A helical minibinder against a sulfurtransferase

We start with a 65-residue minibinder that rests its first two helices, and the loop between them, against a sulfurtransferase from Gammaproteobacteria. All structures and outcomes here are computed, so statements about binding describe the predicted quality of the interface, with no experiment behind them.

The target: MNAVSPGADPAVDADGHLLDPQDWSREAAMQLAEREGLALDDRHWEILMAARDFYARFQRSPATRPLLKYLAQTLGPDKATSIYVMQLFGGGTQARTIARLAGLPKPPNCL

The starting binder: SWEDFVTLAEGLFNNGDIDEEADFVDFIAMLVRMLQDPHLSREVRRRGTRLLNRIREKRARKRAQ

A model of the two together, with the target as the first chain:
Amino acid sequence: MNAVSPGADPAVDADGHLLDPQDWSREAAMQLAEREGLALDDRHWEILMAARDFYARFQRSPATRPLLKYLAQTLGPDKATSIYVMQLFGGGTQARTIARLAGLPKPPNCL
Amino acid sequence: SWEDFVTLAEGLFNNGDIDEEADFVDFIAMLVRMLQDPHLSREVRRRGTRLLNRIREKRARKRAQ
């Protein structure tokens, strides 16, 4: 049974991260993204799912540079540049935005 | 697992892919956190310590330039 029904706002902390990671779903991610003015497409989903895979494998949210290196290995170099990720998720705090939308804790060194 | 992370980071370093200040900051932070894990195997601890030293050494060399 899904923890978050369609149309319900996900419970988040003051920084916008899910209070309970078990509440994450694609629907929750879309609602969080909508609050930031983002419409998630397949390109966004590839990166969000890669970040979740990183967390599952390493038990840590990736900082920006480890994330980009991981994307290069998993999605290919064309989808692993700062510019590509910035175009999809906005500049400045890409790793934090990605972790927030992927239902992960805040990454290190990403205030 | 931490062993998987060390394997990833070793490969990246040996390939020359950890070479900018932001890379050093991020990878050092993750390795330092790994080395604080009391359940870390002796082999992974040795590999992680060696890699951390190599990254710090490269960082210092680039700062001297």
């Amino acid at each position: 049974m899904n923890a978050v029904s369609p149309g319900a706002d996900p419970a988040v902390d003051a920084d916008g991260h899910l209070l309970d990671p078990q509440d994450w779903s694609r629907e929750a991610a879309m609602q969080l993204a909508e609050r930031e003015g983002l419409a998630l497409d397949d390109r966004h989903w590839e990166i969000l799912m890669a970040a979740r895979d990183f967390y599952a494998r390493f038990q840590r949210s990736p900082a920006t540079r480890p994330l980009l290196k991981y994307l290069a290995q998993t999605l290919g170099p064309d989808k692993a540049t700062s510019i590509y990720v910035m175009q999809l998720f906005g500049g400045g705090t890409q790793a934090r935005t990605i972790a927030r939308l992927a239902g992960l804790p805040k990454p290190p060194n990403c205030l | 697992s931490w062993e998987d992370f060390v394997t990833l980071a070793e490969g990246l370093f040996n390939n020359g892919d950890i070479d900018e200040e932001a890379d050093f900051v991020d990878f050092i932070a993750m390795l330092v956190r790994m080395l604080q894990d009391p359940h870390l195997s002796r082999e992974v601890r040795r590999r992680g310590t060696r890699l951390l030293n190599r990254i710090r050494e490269k960082r210092a060399r680039k700062r001297a330039q």

On binder helix 1, Asp4, Phe5 and Leu8 gather around target Phe58, while Trp2 leans on target Arg60 and Leu12 on target Lys69. Binder Glu20, Asp23 and Asp26 face target Arg65. Further along helix 2, Phe27 and Met30 cover target Pro66, and Arg33 lies beside target Arg60.

Each mutant is built on the best design so far, which we call the template, and is compared with it.

1. Asp26→Glu is predicted to destabilize the complex severely. In the template, this helix 2 aspartate fits against target Ala63, Arg65 and Pro66 and hydrogen-bonds to the backbone of Arg65. Glutamate keeps the charge, yet the binder can no longer be placed reliably. The extra methylene probably carries the carboxylate past its backbone partner.

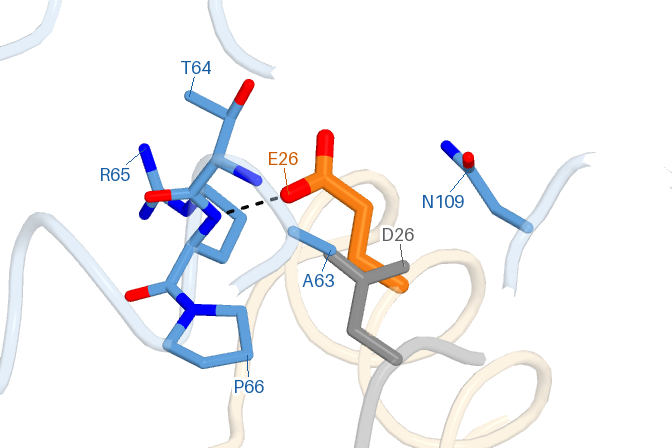
Asp26→Glu, with the old side chain in gray, the new one in orange, and target Ala63, Thr64, Arg65 and Pro66 in blue. Here and below, any dashes link polar atoms that lie close in one sampled model; some don't hold up in repeat predictions, and the text doesn't count them.

2. Leu8→Ile is expected to reduce affinity sharply. Leucine reaches from helix 1 to target Phe58, whereas its isomer leaves the binding mode uncertain. Isoleucine branches closer to the backbone, which may suit both the helix and the approach to that ring less well.

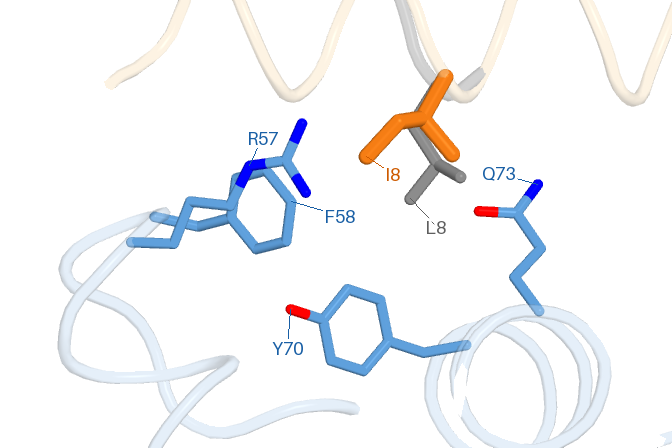
Leu8→Ile laid onto the template's pose, near target Phe58, Tyr70 and Gln73.

3. Phe5→Leu is predicted to be strongly deleterious. Here helix 1 gives up an aromatic ring that lies against target Phe58, and no dependable complex emerges. Leucine is still hydrophobic, so the position seems to need the broad, flat surface of a ring.

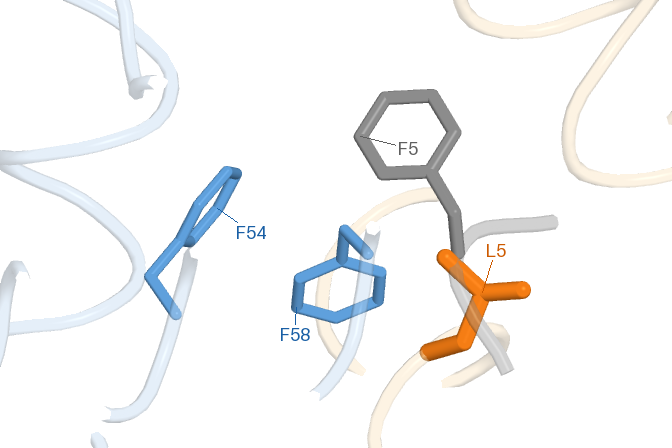
Phe5→Leu beside target Phe54 and Phe58.

4. Phe5→Met + Asp26→Asn is expected to hurt badly. Methionine removes the ring next to target Phe58, and asparagine removes the charge next to target Arg65 while keeping roughly the same shape. Either loss could explain why the binder finds no convincing position, and this pair cannot separate them.

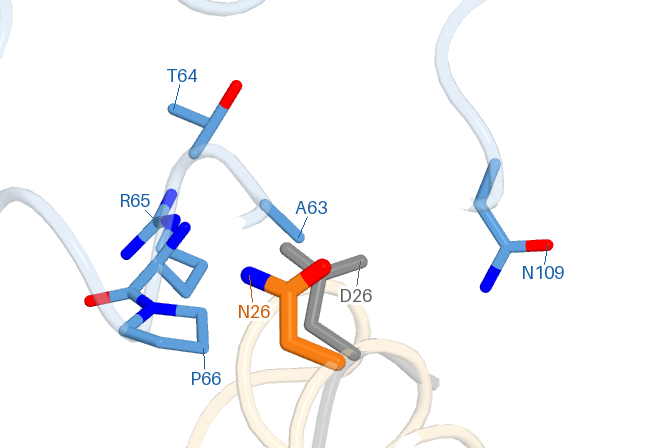
Asp26→Asn superimposed on the template's pose, with target Ala63, Thr64, Arg65 and Pro66.

5. With Asp23→Lys, the complex is predicted to be greatly destabilized. The aspartate, early in helix 2, forms salt bridges with target Arg65 and Lys69. Lysine brings a positive charge to that positive patch, so repulsion is the likely reason the mutant has no trustworthy docking.

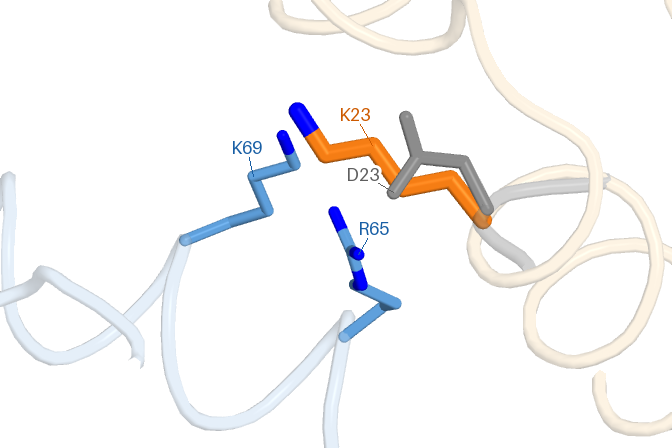
Asp23→Lys overlaid on the template's pose, facing target Arg65 and Lys69.

6. Phe5→Leu + Leu12→Gly is expected to reduce affinity. Helix 1 loses both the ring against target Phe58 and the side chain against target Lys69, and the binder's placement becomes uncertain. The penalty is milder than for Phe5→Leu alone, a difference the contacts do not explain.

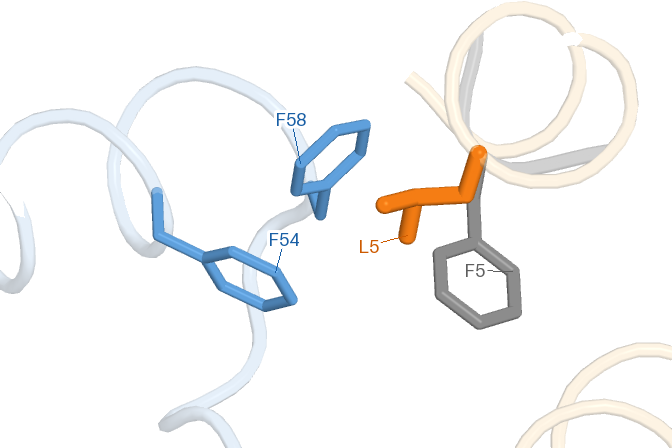
Phe5→Leu laid onto the template's pose, near target Phe54 and Phe58.

7. Met30→Phe is predicted to be deleterious. Methionine extends from helix 2 to target Phe54 and Pro66, and with phenylalanine there is no well-defined bound arrangement. A flexible chain can presumably follow this surface where a rigid ring cannot.

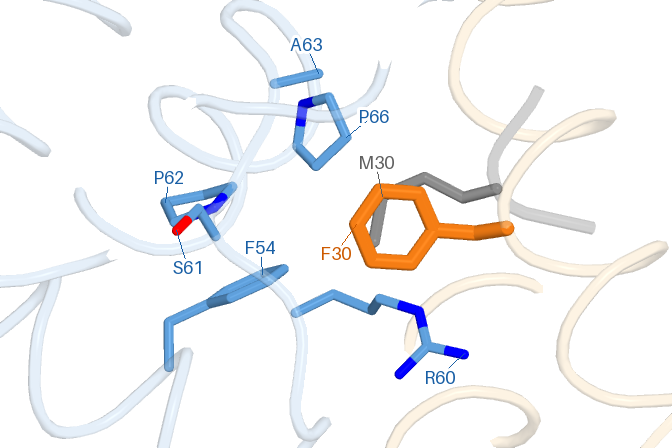
Met30→Phe among target Phe54, Arg60, Pro62 and Pro66.

8. For Asp4→Arg + Phe27→Leu, we expect a large reduction in affinity. In the template, Asp4 touches target Phe58, and Phe27 lies over target Pro66 and Lys69. The mutant has no reliable pose to inspect. Added positive charge near a basic surface could be responsible, as could the missing ring.

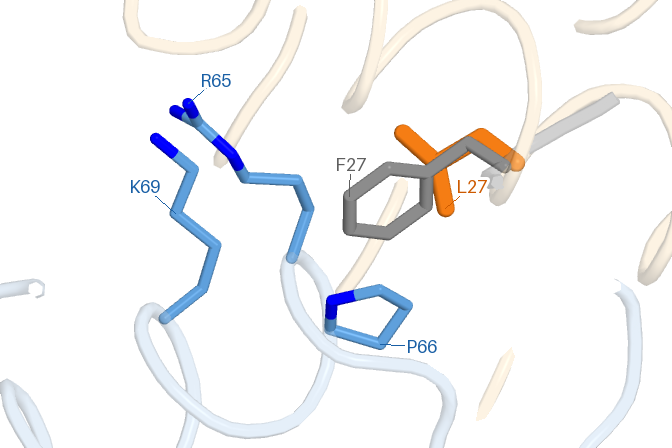
Phe27→Leu placed on the template's pose, with target Arg65, Pro66 and Lys69.

9. Arg33→Gln is predicted to stabilize the complex. The arginine on helix 2 presses against target Arg60, putting like charges together. Neutral glutamine only grazes target Arg60 and Pro108, and binder Asp37 now forms a salt bridge with Arg60. Relief of repulsion is a plausible explanation. This mutant becomes the template.

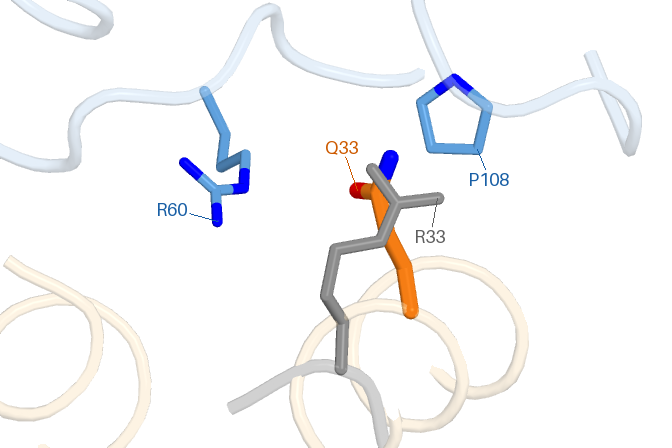
Arg33→Gln next to target Arg60 and Pro108.

10. Asp4→Trp is expected to hurt a great deal. Aspartate sits against target Phe58, but offering that ring an aromatic partner leaves the binder without a credible placement. Tryptophan may be too bulky here, or the acid may matter, since negative charge suits the first turn of a helix.

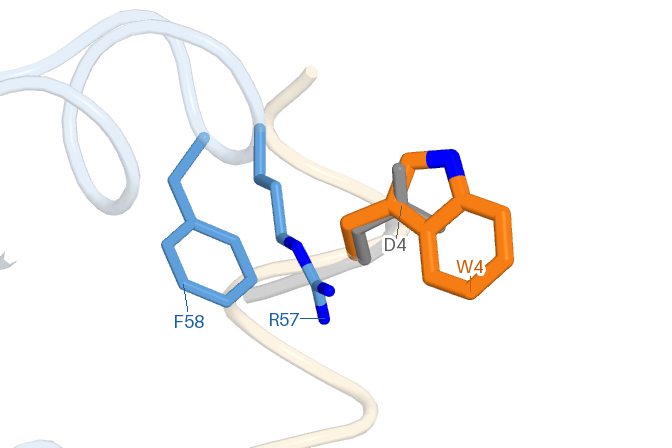
Asp4→Trp beside target Arg57 and Phe58.

11. Ala22→Gly + Phe27→Tyr is predicted to destabilize the complex. Glycine loses most of alanine's contact with target Arg65. Tyrosine keeps the ring's current partners, target Arg65, Pro66 and Lys69, and binder Val25 picks up target Cys110. The cost could come from glycine loosening helix 2 or from accommodating the new hydroxyl.

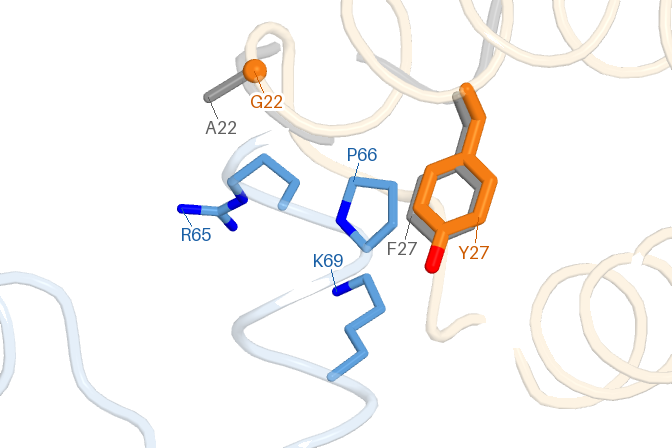
Ala22→Gly + Phe27→Tyr with target Arg65, Pro66 and Lys69.

12. Glu43→Arg is expected to enhance affinity. This position is on helix 3, and neither side chain makes lasting contact with the target, so the interface contacts offer no explanation. An effect within the binder itself is possible. We carry Arg43 forward.

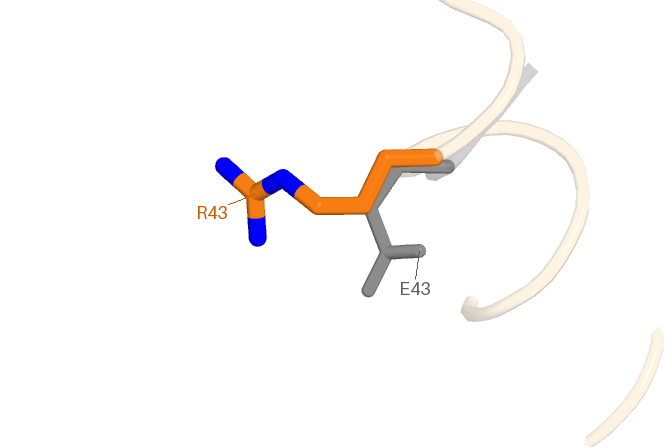
Glu43→Arg, with no target residue near enough to be drawn.

13. Leu12→Ile is predicted to be deleterious. Both side chains rest on target Lys69, so the partner is unchanged. As at position 8, branching near the backbone may fit helix 1 less comfortably, although the contacts alone cannot show that.

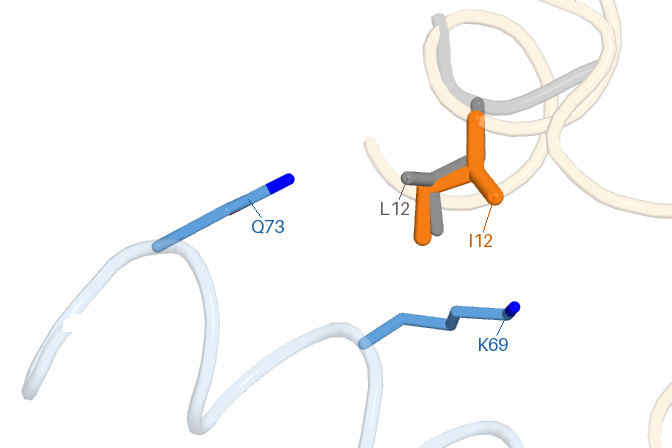
Leu12→Ile near target Lys69 and Gln73.

14. Leu8→Trp is expected to help. Where leucine reaches only target Phe58, tryptophan also meets Phe54, Pro66, Lys69, Tyr70 and Gln73, and hydrogen-bonds to Gln73. The indole appears to fill a hollow between the target's helices, outweighing the contact that binder Phe27 loses with target Arg65. Trp8 joins the template.

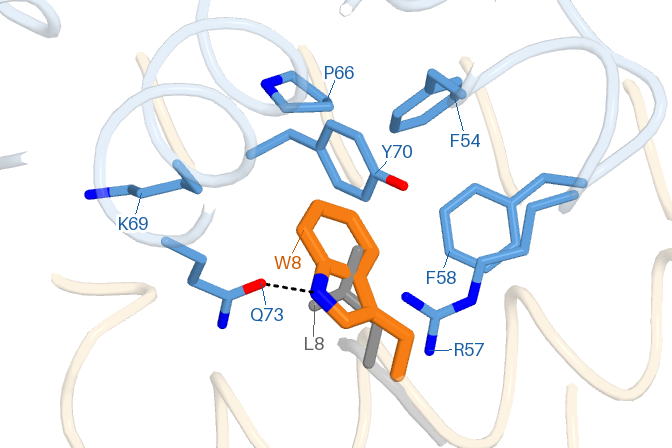
Leu8→Trp among target Phe54, Phe58, Pro66, Lys69, Tyr70 and Gln73.

15. Trp8→Leu + Leu12→Glu is predicted to be highly destabilizing. The indole leaves its hollow, an acid replaces the leucine against target Lys69, and the docking becomes unreliable. Earlier templates dock with Leu8, which suggests that Glu12 adds to the damage, perhaps because this position needs to cover the lysine's hydrocarbon stem.

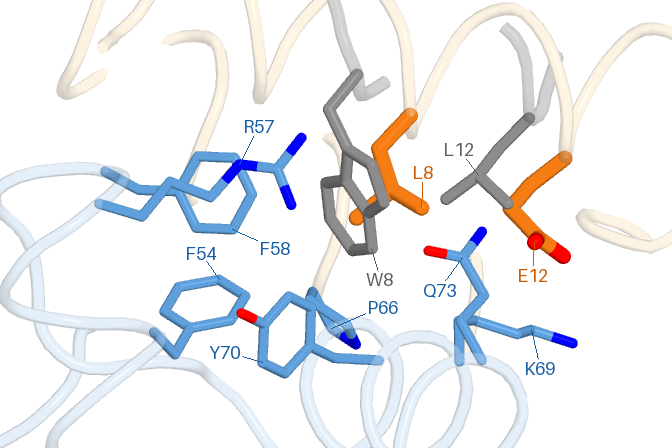
Trp8→Leu + Leu12→Glu with target Phe58, Lys69, Tyr70 and Gln73.

16. Trp2→Ala + Asp37→Lys is predicted to be beneficial. Both original residues engage target Arg60, through packing and a salt bridge respectively. Alanine merely brushes target Phe58 and Arg60, and the loop lysine has no steady target partner. However, binder Phe5 and Met30 now reach Arg60, and binder Ala29 meets target Pro108. The interface may settle more closely, though we cannot credit either mutation alone. Both are kept.

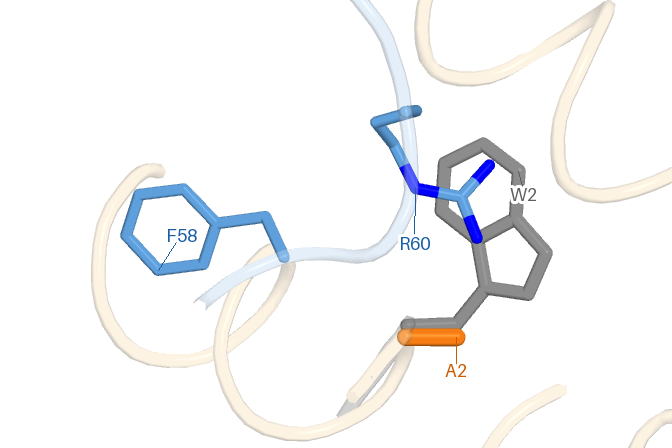
Trp2→Ala beside target Phe58 and Arg60.

17. Ala2→Trp + Trp8→Phe is expected to reduce affinity steeply. Trp2 returns to target Arg60, and binder Phe5 loses its contact there. Phe8 still meets target Phe58, Lys69, Tyr70 and Gln73, but misses Phe54 and Pro66 and cannot make the hydrogen bond. A less completely filled hollow probably contributes, and the bulk at position 2 may too.

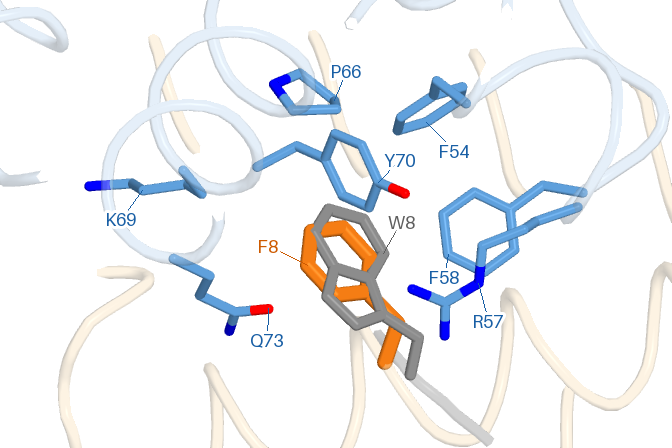
Trp8→Phe among target Phe54, Phe58, Pro66, Tyr70 and Gln73.

18. Phe5→Trp + Glu20→Asp is predicted to be roughly neutral. Tryptophan retains target Phe54, Phe58 and Arg60 and adds Pro66. The shorter loop acid preserves the salt bridge to target Arg65, which binder Phe27 also touches again. Each mutation conserves its position's chemistry and seems tolerated, although opposing effects could cancel. The template stays as it is.

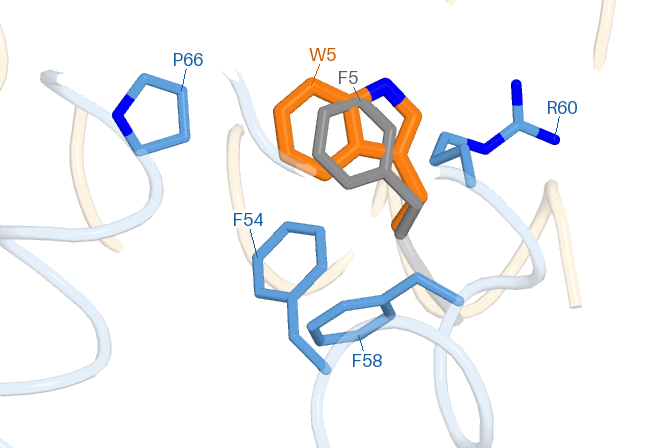
Phe5→Trp with target Phe54, Phe58, Arg60 and Pro66.

The best design overall is mutant 16, which differs from the start by Trp2→Ala + Leu8→Trp + Arg33→Gln + Asp37→Lys + Glu43→Arg. Its interface is modelled with confidence, and together these mutations are predicted to stabilize the complex greatly.

Its sequence: SAEDFVTWAEGLFNNGDIDEEADFVDFIAMLVQMLQKPHLSRRVRRRGTRLLNRIREKRARKRAQ

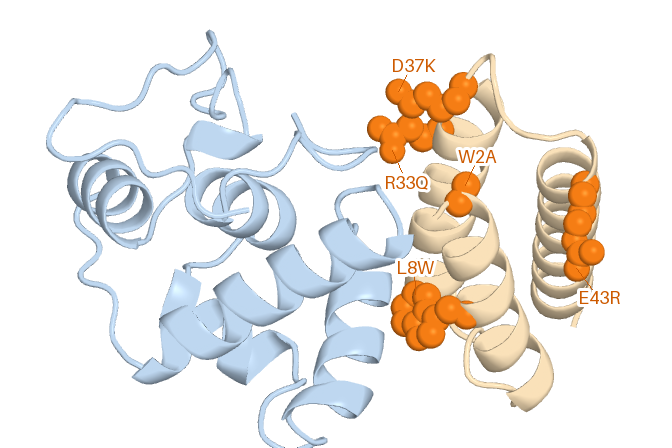
The whole final complex, with the target in pale blue, the binder in pale orange, and side chains that differ from the start as orange spheres.

So what does this target want from a binder? Around target Phe54, Phe58 and Tyr70, the predictions favor aromatic side chains on helix 1: tryptophan at position 8, where it can also hydrogen-bond to target Gln73, and a ring at position 5. Binder Leu12 and a flexible Met30 extend the packing over target Lys69 and Pro66, and aspartate is preferred at position 4. Binder Ala22 and Phe27 also look worth keeping, though that evidence comes from paired mutations.

Opposite target Arg65 and Lys69, the predictions favor acids: aspartate at 23, the short reach of aspartate at 26, and apparently either acid at 20. Near target Arg60, they favor neutral glutamine at 33 and, as a pair, alanine at 2 with lysine at 37. Arginine at 43 is favored for reasons the interface does not reveal. The predictions argue against positive charges directly facing the target's basic side chains, isoleucine at 8 or 12, and bulky rings at 4 or 30.